The target is a DUF4143 domain-containing protein, possibly a single domain of a longer chain. The binder is a helical minibinder of 75 residues.

Target sequence: MTYNKLKNVHGLKSVHTAKNYMDYLSEAYIVQIVEKYSQKPKEIVNSPKKVYIVDSGLINSFSLSATENKGRLIENLFFIELLRKKSLDRDMEIYYWKDYQDREIDFVVRKGKKVEKLIQVTYATGKDEIEKREKKSLLKGSELLGCKSLTVITWDYEDEENTENRKIVYIPLWKWLLEK

Starting binder sequence: NEEVEEIIELLEELAERILKRAKETGDPKETVKEAMSLFSRIIKRAEENEDSEEVVQTALILFTDLVRAVRELEQ

The site combines a hydrophobic surface on the target's helices (Ile59, Leu73, Leu77, Trp174, Leu177, Leu178) with loop residues such as Trp155 and Asp156 and charged side chains such as Lys70 and Glu81. The binder meets it with helices 2 and 3. All structures and outcomes are computed, and none has been measured. Each variant carries one binder mutation and is compared with the reference, the best design up to that point.

The first variant is Met36→Asn, in helix 2, where the methionine packs against target Trp155, Asp156 and Trp174. With this mutation, affinity is predicted to increase. The asparagine stays against Asp156 and Trp174 but no longer packs on Trp155. A small polar amide may suit the edge of an acidic loop better than a long nonpolar chain. Asn36 is carried forward in the new reference.

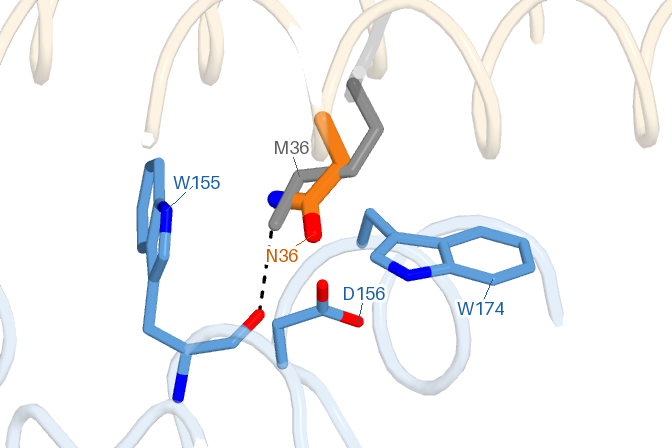
Met36→Asn, with the old side chain in gray, the new one in orange, and target Trp155, Asp156 and Trp174 in blue. The close-ups each come from a single predicted structure, whose polar contacts are dashed; the description keeps to bonds found in a majority of the models.

Arg68→Lys alters a helix 3 residue that only grazes target Ser56, Leu77, Ile80 and Glu81. The binder's modelled hold on the target is essentially unchanged. Lysine brushes Ile80, Glu81 and Leu177, while binder Ile61 loses its packing on target Leu73. Exchanging positive side chains at so marginal a position probably matters little, and the reference stands.

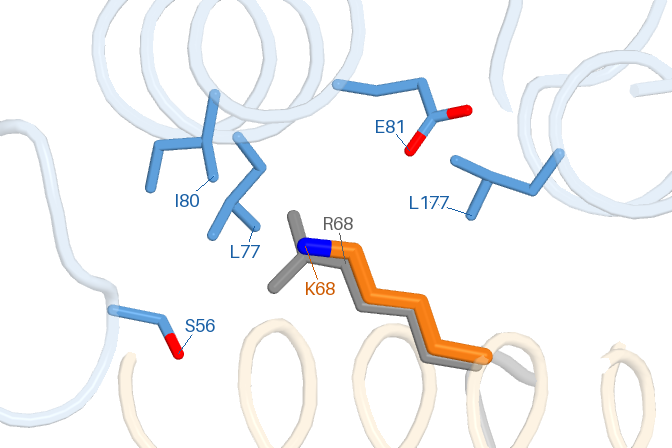
Arg68→Lys beside target Ser56, Leu77, Ile80, Glu81 and Leu177.

Lys33→Glu reverses the charge of a helix 2 residue lying against target Trp174. In a word, the prediction is worse. Glutamate still packs on the tryptophan, so the contacts alone do not explain the loss. An aromatic ring, with target Asp156 in the vicinity, may be a better setting for a positive charge than a negative one. Lys33 stays.

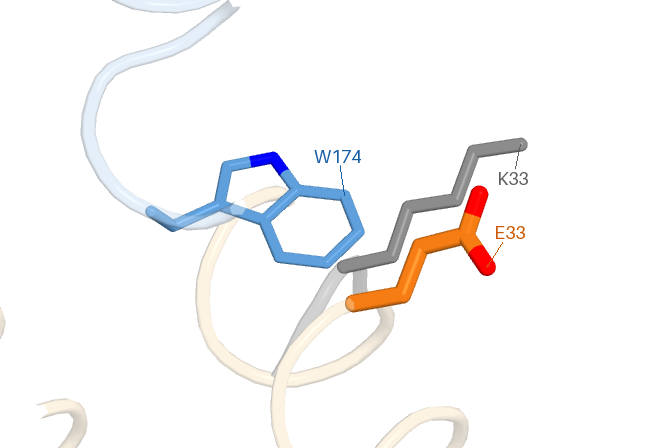
Lys33→Glu against target Trp174.

Glu47→Tyr replaces a helix 2 residue that packs on target Lys70 and forms a salt bridge with it. Affinity is expected to decrease. The tyrosine makes only glancing contact with Lys70, and the lost charge pair is the likely cause. New packing of binder Arg68 on target Ile80 does not make up the difference, so Glu47 is retained.

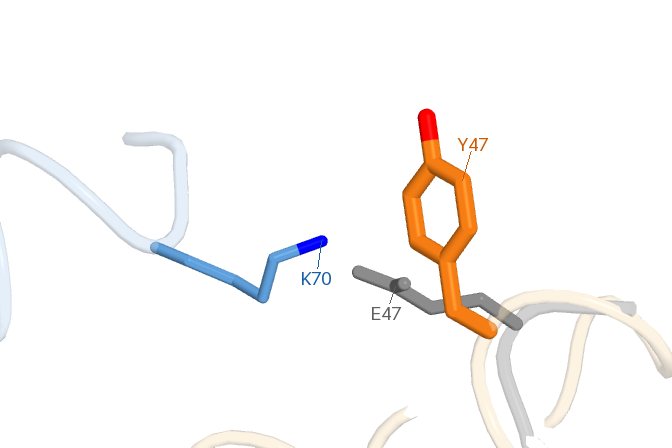
Glu47→Tyr beside target Lys70.

Ile43→Thr, also in helix 2, changes a side chain that lightly touches target Lys70, Tyr123 and Trp155. The computed hold on the target loosens. Threonine brushes only Tyr123, although binder Asn36 gains a hydrogen bond to Trp155. The smaller, more polar residue probably covers this aromatic patch less well, and the mutation is dropped.

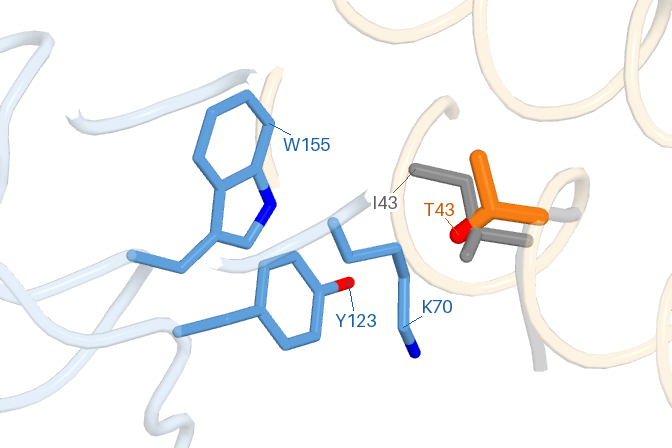
Ile43→Thr near target Lys70, Tyr123 and Trp155.

Ile61→Leu reshapes a helix 3 residue that packs on target Ile59 and Leu73. The predicted result is a weaker binder. Leucine keeps those contacts and reaches Leu77, and binder Arg71 packs on target Arg84, but the hydrogen bond from binder Asp65 to target Ser56 disappears. The different branching may shift the helix enough to cost that bond. Ile61 remains.

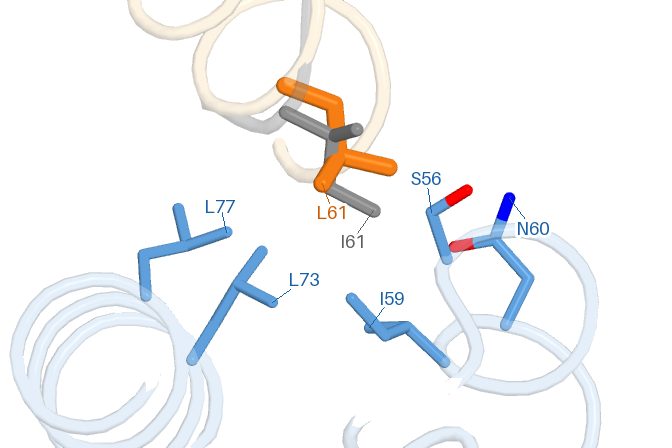
Ile61→Leu among target Ser56, Ile59, Asn60, Leu73 and Leu77.

Ser40→Ile removes a helix 2 hydroxyl that hydrogen-bonds to target Trp155. Affinity is predicted to stay about level. Isoleucine packs on target Thr125, Trp155 and Asp156, binder Asn36 gains hydrogen bonds to the latter two, and binder Arg68 packs on target Ile80. These gains plausibly offset the lost serine bond without improving on it. The reference keeps Ser40.

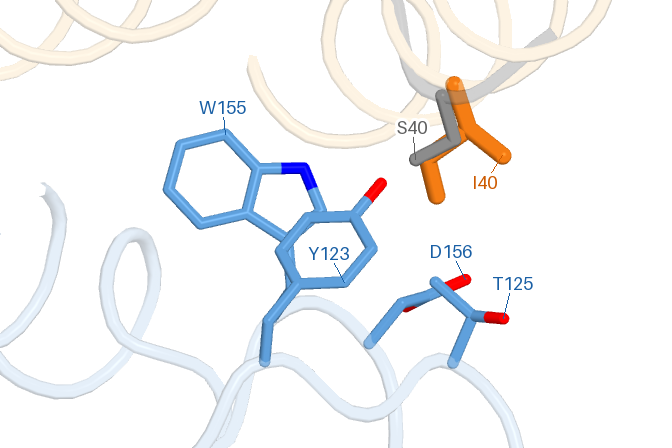
Ser40→Ile beside target Tyr123, Thr125, Trp155 and Asp156.

Lys29→Met neutralizes a helix 2 residue that rests on target Trp174, close to the like charge of target Lys175. The modelled hold is much the same. Methionine preserves the tryptophan packing and removes the pairing of like charges, which suggests that any repulsion there costs little. The mutation is not adopted.

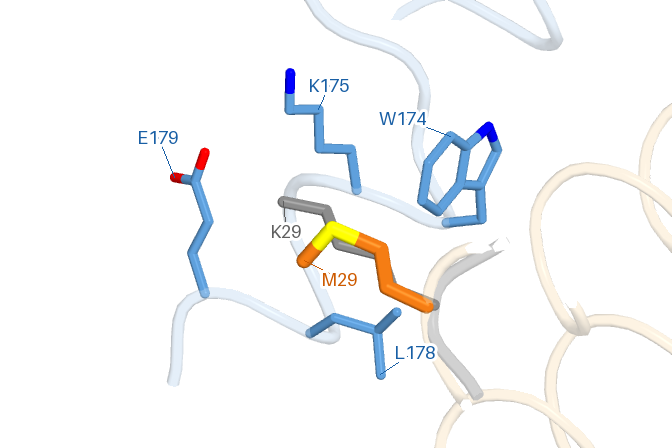
Lys29→Met near target Trp174, Lys175, Leu178 and Glu179.

Leu60→Met changes a helix 3 residue set among target Lys70, Leu73, Tyr123 and Trp155. In short, the prediction is better. Methionine keeps all these contacts and extends to target Ile74, while binder Ile43 now packs on Trp155 and binder Arg71 on target Arg84. The longer, unbranched chain probably fills this largely hydrophobic pocket more completely. Met60 joins Asn36 in the new reference.

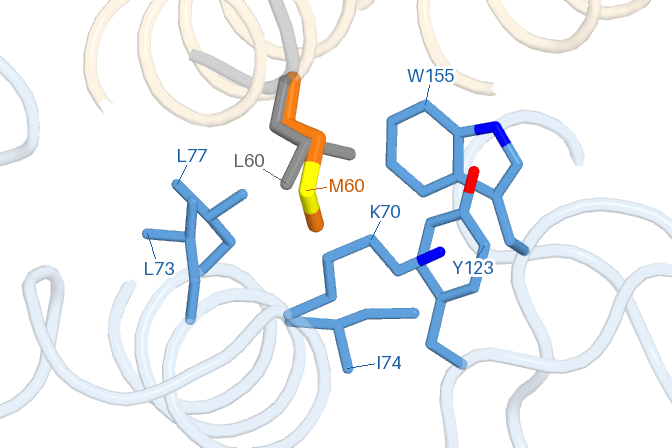
Leu60→Met among target Lys70, Leu73, Ile74, Leu77, Tyr123 and Trp155.

Lys29→Glu reverses the charge of a residue that, in this reference, packs on both Trp174 and Lys175 of the target. No appreciable change in affinity is expected. Glutamate packs on Trp174 and Leu178 and forms no salt bridge with Lys175. Since lysine, methionine and glutamate fare alike, contact with the tryptophan seems to matter more here than charge. Lys29 stays.

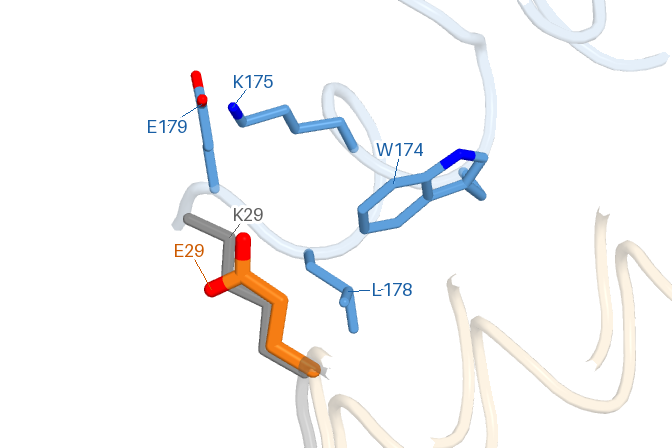
Lys29→Glu near target Trp174, Lys175, Leu178 and Glu179.

Arg68→Val shortens a side chain that now just skims target Ser56 and Ile80. The computed hold neither tightens nor loosens noticeably. Valine merely brushes target Leu177, and the lack of effect from losing both length and charge suggests that this position contributes little. The reference is unchanged.

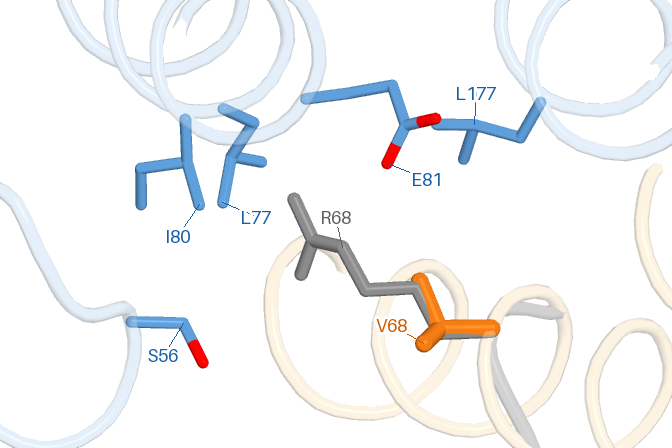
Arg68→Val beside target Ser56, Leu77, Ile80, Glu81 and Leu177.

Gln75→Asn trims the binder's C-terminal residue, which lies outside the helices and has no persistent contact with the target. The predicted effect is neutral. Asparagine finds no stable partner either, as is reasonable for a similar amide at a chain end. Gln75 is kept.

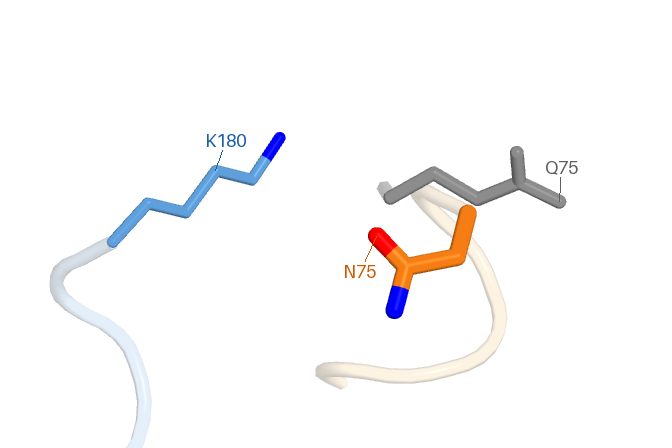
Gln75→Asn, shown with target Lys180.

Arg68→Lys is next tested with Met60 present, where the arginine lightly touches target Ser56 and Ile80. Predicted affinity again stays about the same. Lysine grazes Ile80 and Leu177, supporting the inference that this position is peripheral in either background. Arg68 remains.

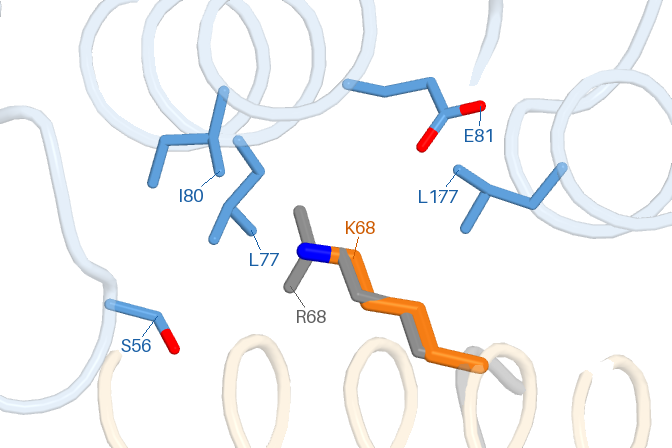
Arg68→Lys beside target Ser56, Leu77, Ile80, Glu81 and Leu177.

Lys33→Arg puts a different positive group in place of the lysine lying on target Trp174. The modelled hold is essentially unaltered. Arginine packs on the same ring, and binder Ile61 picks up contact with target Ser56. Taken with the glutamate variant, this suggests that either positive residue suits the position while an acid does not. The reference keeps Lys33.

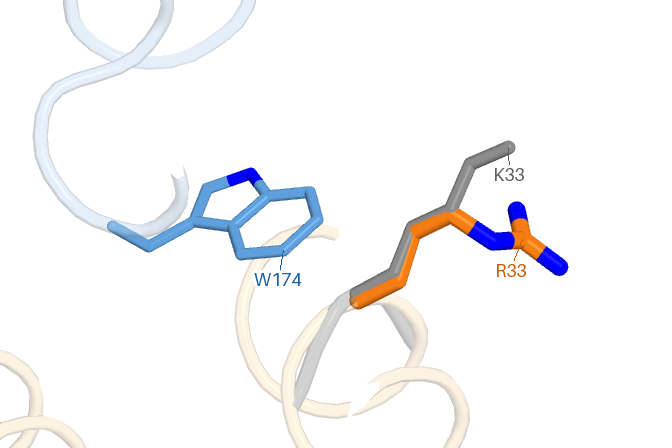
Lys33→Arg against target Trp174.

Glu47→Asn substitutes a shorter, neutral side chain for the salt-bridge partner of target Lys70. The prediction, in brief, is worse. Asparagine still packs on Lys70 but cannot pair with its charge. Tyrosine and asparagine both lose the salt bridge and both do worse, which points to the negative charge as the useful feature. Glu47 is retained.

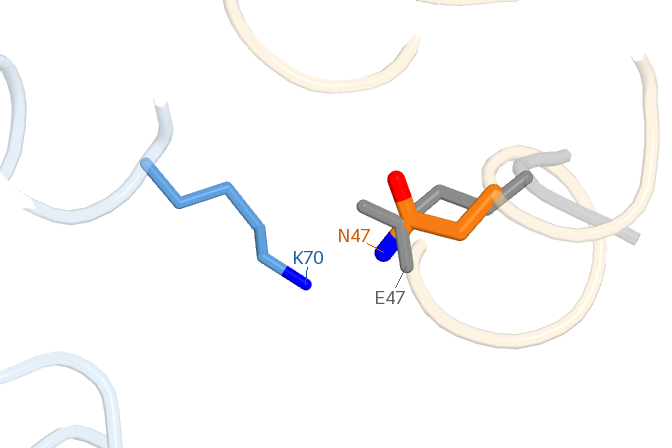
Glu47→Asn beside target Lys70.

The best design overall is Met36→Asn/Leu60→Met. It is predicted to be far better than the starting binder, and its interface is modelled with confidence. In this model, binder Asn36 also hydrogen-bonds to the backbone of target Trp155.

Final binder sequence: NEEVEEIIELLEELAERILKRAKETGDPKETVKEANSLFSRIIKRAEENEDSEEVVQTAMILFTDLVRAVRELEQ

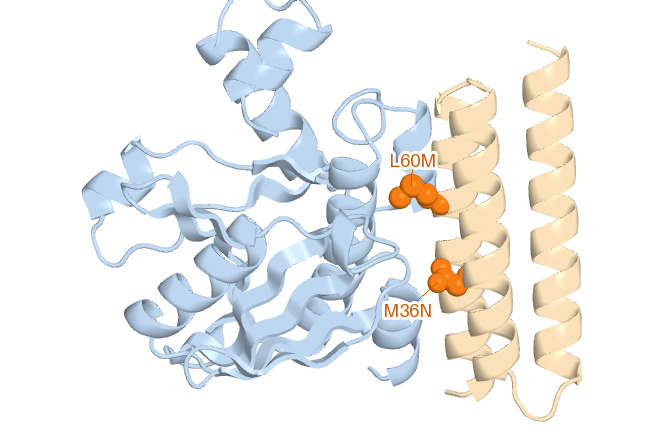
The final complex, with the target in pale blue, the binder in pale orange, and the side chains changed by Met36→Asn/Leu60→Met as orange spheres.

The predictions favor a binder that covers the target's hydrophobic surface closely and matches the polar groups around it. In the core, they favor flexible methionine at binder position 60, reaching target Ile74 between Leu73, Tyr123 and Trp155, and isoleucine at positions 43 and 61. Binder Val32, Phe63, Thr64, Val67 and Val70 complete the modelled packing over target Leu77, Trp155, Trp174, Leu177 and Leu178, although none was varied. Around this core, the preferred residues are a small amide at 36 beside target Asp156, an acid at 47 opposite target Lys70, and lysine or arginine at 33 on target Trp174. The untested Asp65 and Arg71 of the binder add a hydrogen bond to target Ser56 and a salt bridge to target Glu81, respectively. Positions 29, 40, 68 and 75 tolerate the substitutions tried, without predicted gain. The changes to avoid are an acid at 33, loss of the charge at 47, a smaller polar residue at 43, and leucine at 61.